User: The target is a thioesterase from an Acidobacteriota bacterium.

Target sequence: MGVVYHTNFLVYFEIGRTDYFRQFGWTYRQMESDDVFMPVIECHCHYYVPARYDDELDVVTRLEMTSRLKLKFSYEVFRKGDEKLIAEGYTIHVSINSTGKPCKIPAVYLEALKQGTSE

Starting minibinder: GRLEIFVDAPDPDVSLRFESPDRAVALVDVRGARFEYVYDARDGALLSVRRLSGSGDPPRLRLEFDRDFFFFLAQ

The two are predicted to dock like this:
């Protein structure tokens, strides 16, 4: 079966940050109902070892930086069983409203998100 | 919003930055060489490819963008 060299890790990154938000009881759908959207404006992925179709993977997601307009998440992808680091990277997101203009992240979201950091 | 990146090379280091609504830049490091790919962010058309360092041909890089990525730099 095939080898994962590319975009599958970006999907795993998305899963990781979705789970990060859920820790605080929030989803992308809830944020969108509040007219808050967080598109990616920059991403980075370094691939160390190809993952196979059948590999079970763990994603460790960290919130690295926040402001009223931007979030940065970092990710490490590990293969279960041998704990091998197979990929890592980060995404930078900007907060916008439904018209595509920058909008501040509501303070209640930002404060809840910060509880998940080492700050 | 979905971003899909394919690189026809082993163990690449890939970064992608959206510099403006119509310009995205990908940097790919592979086998000791670094390549720059510039895309029109509106439709994903490849505008240029160049080797910044090292040797060898640039690997095939294909990007598929969700339209939501493209408007944020116009602010």

All structures and binding effects here are computed and would need experiments to confirm them.

Is binding to the target enhanced by the L3M/F72D mutant?

Model: No, predicted binding is essentially unaltered, so the starting sequence remains the working design. In the binder's first strand, M3 rests against target L10 as leucine does, keeping a hydrophobic pairing. Binder loop position 72 has no stable target contact with either side chain.

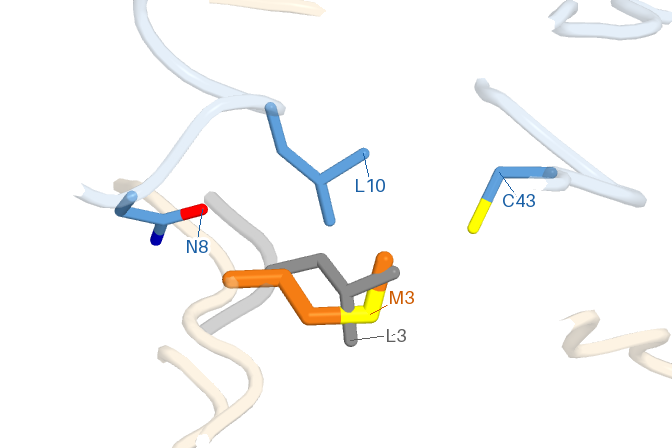
L3M near target N8, L10 and C43, with the old side chain gray, the new one orange and target residues blue. Here and below, any dashes link polar atoms that lie close in one sampled model; the text follows the consensus of the predictions, so the two can differ.

User: Does F6W/D68E weaken or strengthen binding?

Model: Neither; modelled binding is steady, and the mutations are dropped. W6, in the first strand, keeps an aromatic ring against target H6 and adds a hydrogen bond to it, without evident benefit. Loop residue 68 makes no lasting contact before or after.

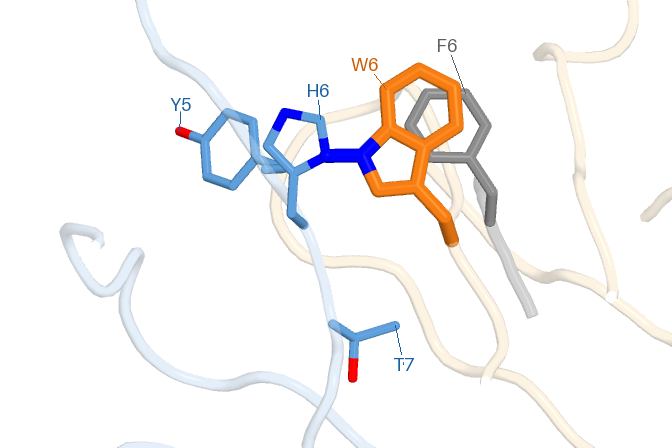
F6W beside target Y5, H6 and T7.

User: Would swapping the working design for the D11N/F71Y mutant improve our hit?

Model: Yes, it is a predicted improvement, and both loop mutations carry forward. N11 sheds a negative charge and still only brushes target Y47 through P50, now grazing Y5 and H46 too. Residue 71 goes from no stable contact to skimming target S98. Such faint contacts don't explain the gain.

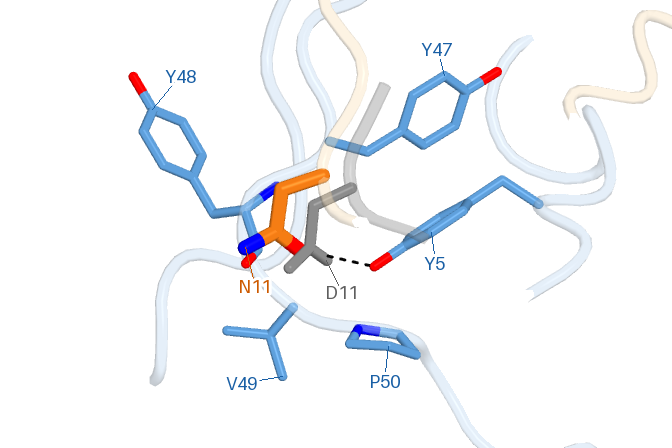
D11N near target Y5 and Y47 through P50.

User: Is binding lower or higher after A9S/N11I?

Model: Much lower in the prediction, so the working design stays. Loop residues A9 and N11 only graze the target, around Y5, yet the mutant has no reliable bound arrangement. Branched isoleucine may distort a turn that suits asparagine, though A9S could also be responsible.

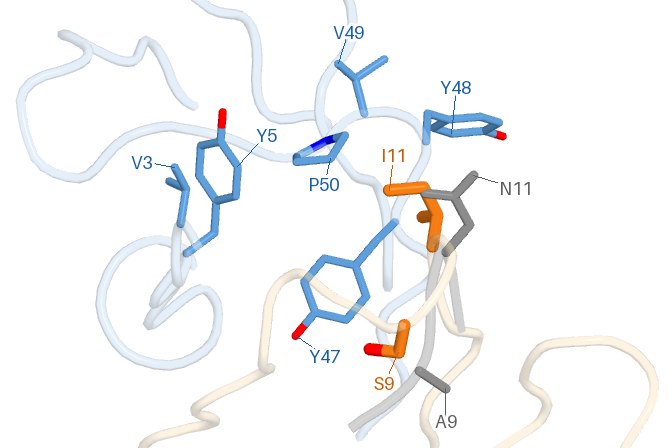
A9S and N11I with target V3, Y5 and Y47 through P50.

User: Does the V14Y/D29E mutant enhance binding?

Model: Yes, predicted binding is greatly enhanced, and this becomes the working design. Position 14, in the second strand, keeps its backbone hydrogen bond to target C45, while the larger ring now lies against target C45 and Y47. Binder D13 stops packing against target H44. Residue 29, in the third strand, has no stable contact either way, so the added aromatic surface is the likelier cause, though it isn't tested alone.

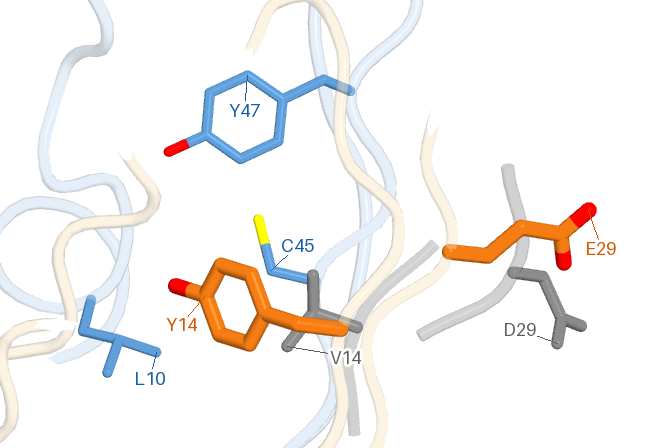
V14Y and D29E, with target L10, C45 and Y47.

User: Does S15T weaken or strengthen binding?

Model: It strengthens computed binding and is kept. In the second strand, serine sits against target H44, whereas threonine leans on target E42. Threonine's branched side chain favors strand geometry, so it may also steady the segment that pairs with the target.

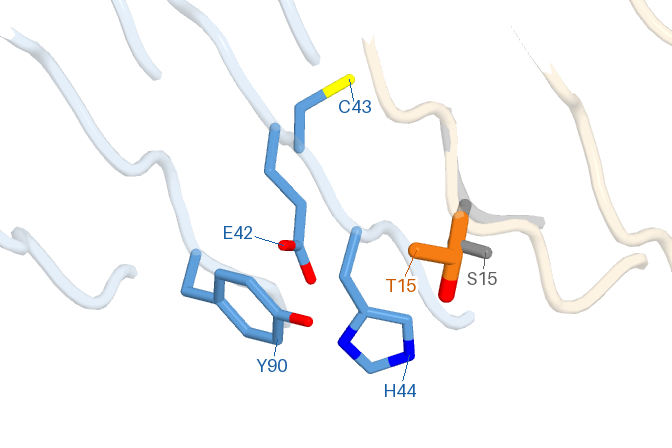
S15T beside target E42, C43, H44 and Y90.

User: Would moving to the F70I/L73P mutant improve our hit?

Model: Yes, an improvement is predicted, and both mutations join the working design. I70, like the phenylalanine, only skims the target, while residue 73 moves from target P39 to I41. Binder F69 and Y71 gain backbone hydrogen bonds to target V40, and Y71 settles against target P39. Together the mutations seem to reshape this terminal loop, perhaps helped by proline's rigidity.

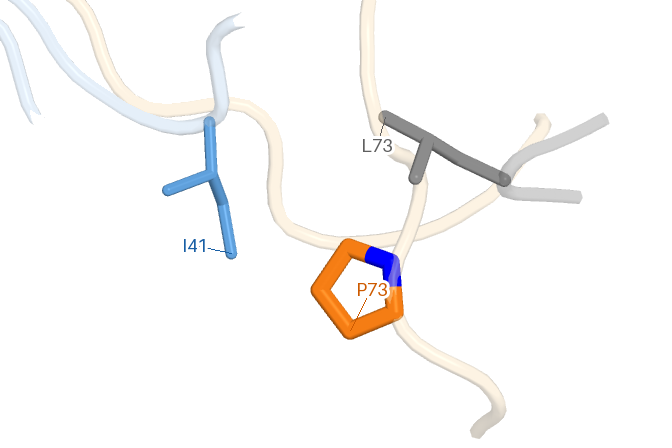
L73P near target I41, with the old binder overlaid on the new pose.

User: Is binding lower or higher after I5A/P12Y?

Model: Far lower, as modelled, so neither is kept. First-strand residue 5 trades a light touch on target L10 for contact with H6. In the loop, Y12 retains proline's contacts with target Y47 and also reaches H6. The binder shifts, however: N11 gains backbone bonds to target Y47 and Y48, but Y71 loses target P39 and V40, and P73 loses I41. Those losses may outweigh the gains.

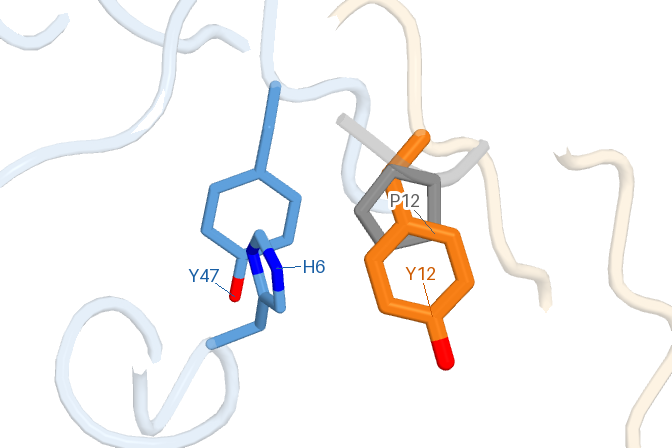
P12Y beside target H6 and Y47.

User: Is binding enhanced by D8L?

Model: No, expected binding is sharply diminished, and D8 stays. This loop aspartate has no stable target contact, so contacts don't explain why the mutant cannot be placed reliably. Aspartate often stabilizes turns, a job leucine may be unable to do here.

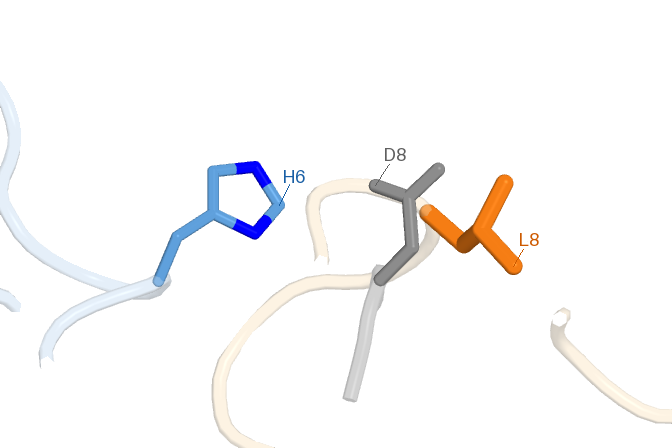
D8L near target H6, overlaid on the earlier design's pose.

User: Does F18W/Y71D weaken or strengthen binding?

Model: It weakens predicted binding and is set aside. W18 preserves the second strand's backbone bond and packing with target I41. Y71 covers a hydrophobic patch of target P39, I41, V94, I96 and P102, whereas D71 holds no stable contact, and neighboring F69 and P73 lose contacts too. A small, charged side chain probably suits that patch poorly.

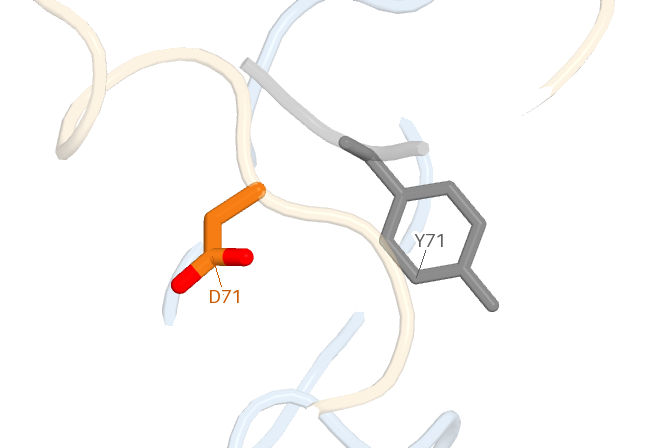
Y71D, with the old binder overlaid on the new pose and no target residue close enough to draw.

User: Would replacing the working design with the F18D mutant improve our hit?

Model: No, it is a large predicted setback, so F18 remains. Phenylalanine lies against target I41 and bonds to its backbone, while the mutant finds no dependable placement. Aspartate likely fails because it puts charge against a hydrophobic side chain and forms strands poorly.

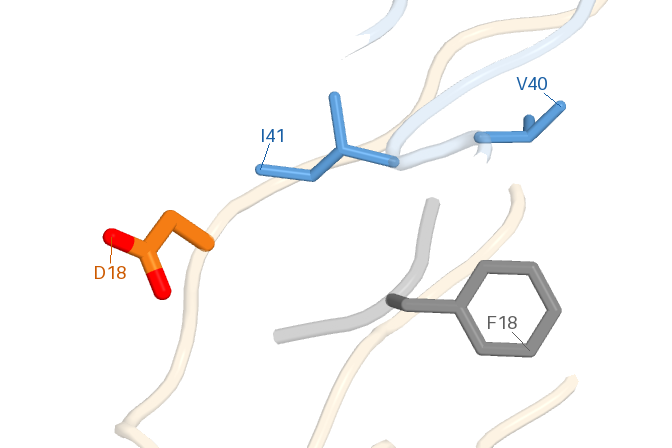
F18D near target V40 and I41, overlaid on the earlier design's pose.

User: Is binding lower or higher after F6L/L16R?

Model: Computed binding is much lower, and both are discarded. In the working design, F6 meets target H6, and L16 pairs with and rests against target C43. The mutant's placement is uncertain. Losing the ring or forcing a charge into the paired strand could each be costly.

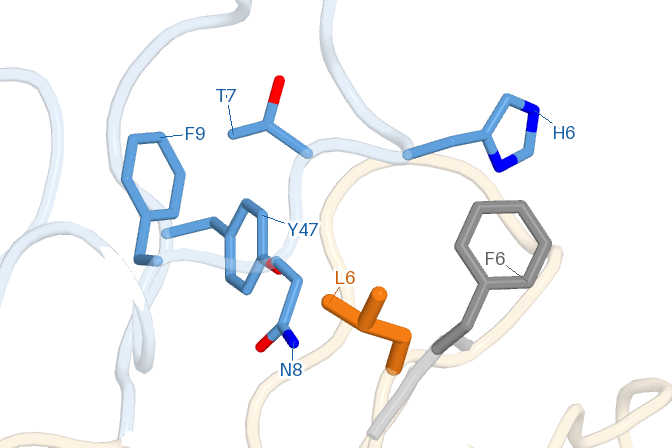
F6L near target H6 through F9 and Y47, overlaid on the earlier design's pose.

User: Is binding enhanced by the R17Y/Y71L mutant?

Model: No, it is predicted to be diminished, so the working design holds. Strand residue 17 touches target E42 either way. L71 only grazes the patch that tyrosine covers, and the loop loses its backbone bonds to target V40. Hydrophobicity alone may not suffice at position 71.

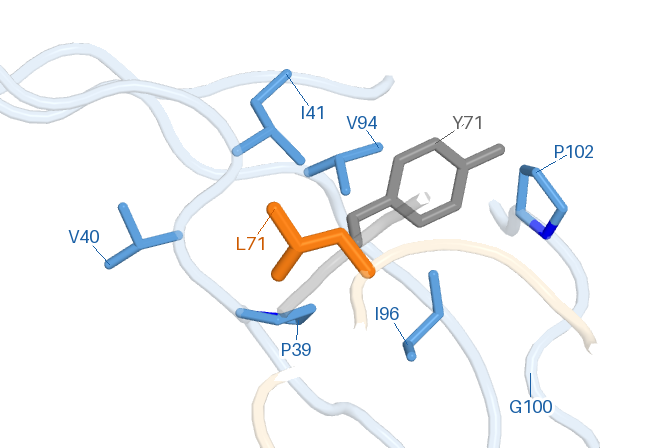
Y71L with target P39, V40, I41, V94, I96 and P102.

User: Does L16I/F18M weaken or strengthen binding?

Model: It greatly weakens modelled binding and isn't adopted. Both strand residues keep their backbone bonds and packing, 16 with target C43 and 18 with I41. Elsewhere, binder D68 replaces F69 and Y71 in bonding to target V40 and approaches target E14, another negative charge. Subtle shape changes in the strand may thus displace the terminal loop.

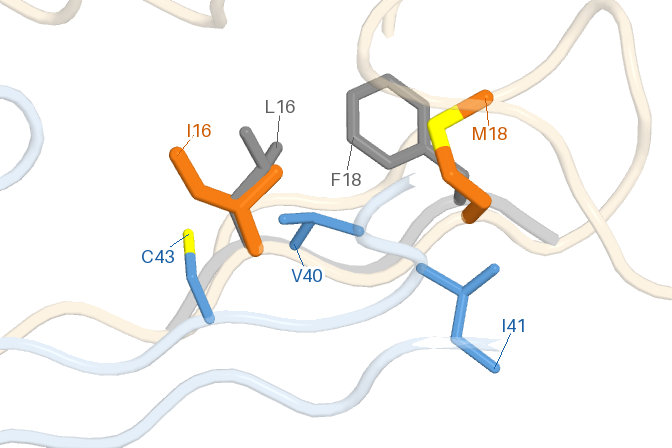
L16I and F18M beside target V40, I41 and C43.

User: Would switching to the R17M/P73V mutant improve our hit?

Model: No, the prediction is a lateral change, and the working design stands. M17 lies against target E42 as arginine does, suggesting the positive charge is dispensable. V73 loses proline's contact with target I41, while binder F69 gains packing against target V40, which may compensate.

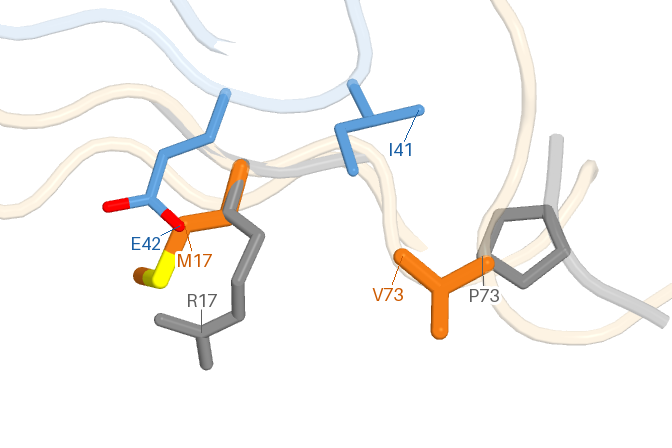
R17M and P73V with target I41 and E42.

User: Is binding lower or higher after D13A/Y71V?

Model: Lower, by prediction, so neither carries forward. In the second strand, A13 still touches target H46 but lacks aspartate's hydrogen bonds to H44 and H46, although binder Y14 and T15 pick up bonds to H44. The small V71 reaches only target I41, and the loop's backbone bonds to V40 disappear. Either mutation could account for the decline.

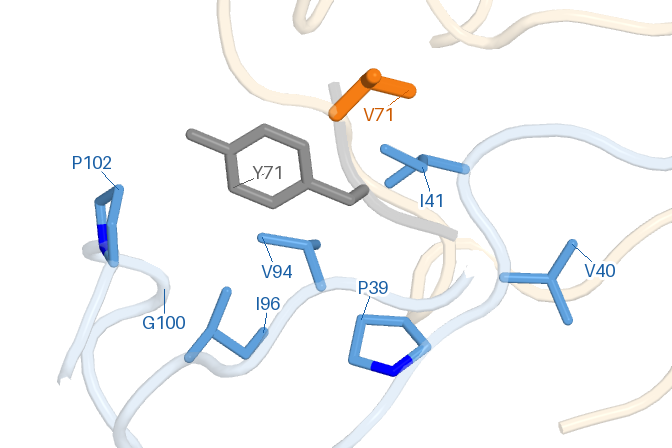
Y71V with target P39, V40, I41, V94, I96 and P102.

User: Does the L3W/T15S mutant enhance binding?

Model: No, predicted binding is heavily diminished, and both are rejected. W3 loses leucine's contact with target L10, perhaps because it is too bulky. S15 returns from target E42 to H44, undoing an earlier favorable mutation, and binder L16 stops packing against target C43. Both mutations may contribute.

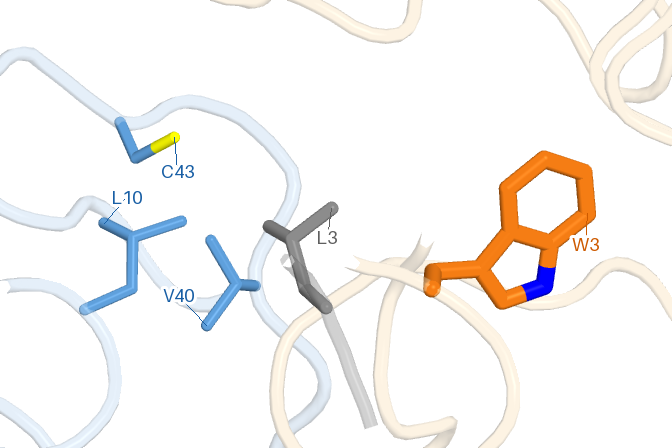
L3W near target L10, V40 and C43.

User: Which design is best overall, and what does this target want from a binder?

Model: The best carries D11N, V14Y, S15T, F70I, F71Y and L73P, and is predicted to bind far better than the start, with a confidently modelled interface.

Final sequence: GRLEIFVDAPNPDYTLRFESPDRAVALVEVRGARFEYVYDARDGALLSVRRLSGSGDPPRLRLEFDRDFIYFPAQ

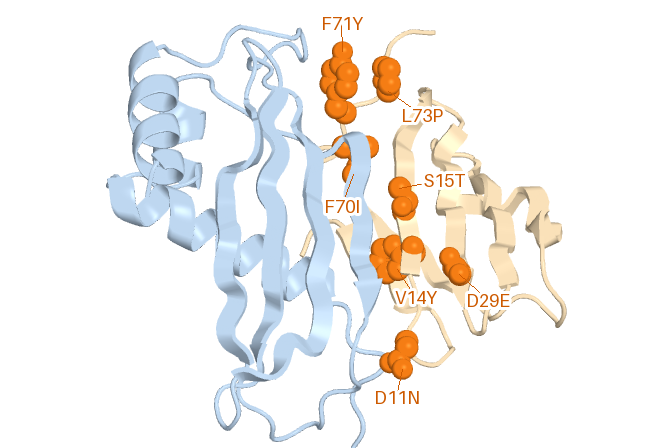
The final complex, with the target pale blue, the binder pale orange and side chains that differ from the start as orange spheres.

The predictions favor a binder that pairs with the target's strand, with backbone bonds from binder positions 12, 14, 16 and 18 to target Y47, C45, C43 and I41. Along that stretch they favor threonine at 15 and phenylalanine at 18 and, judging from paired mutations, proline at 12, tyrosine at 14 and leucine at 16. Binder D13 adds hydrogen bonds to target H44 and H46, while position 17 appears not to need a charge.

Around this core, they favor a medium hydrophobic side chain at 3 for target L10, an aromatic ring at 6 for target H6, and tyrosine at 71 to cover the target's hydrophobic patch while its loop bonds to target V40. They argue against aspartate at 18 and leucine at 8 and, less certainly, against bulk at 3 or 12, isoleucine at 11, charge at 16 and smaller side chains at 71. Even conservative changes at 16 and 18 together look risky, since they may loosen the terminal loop's hold.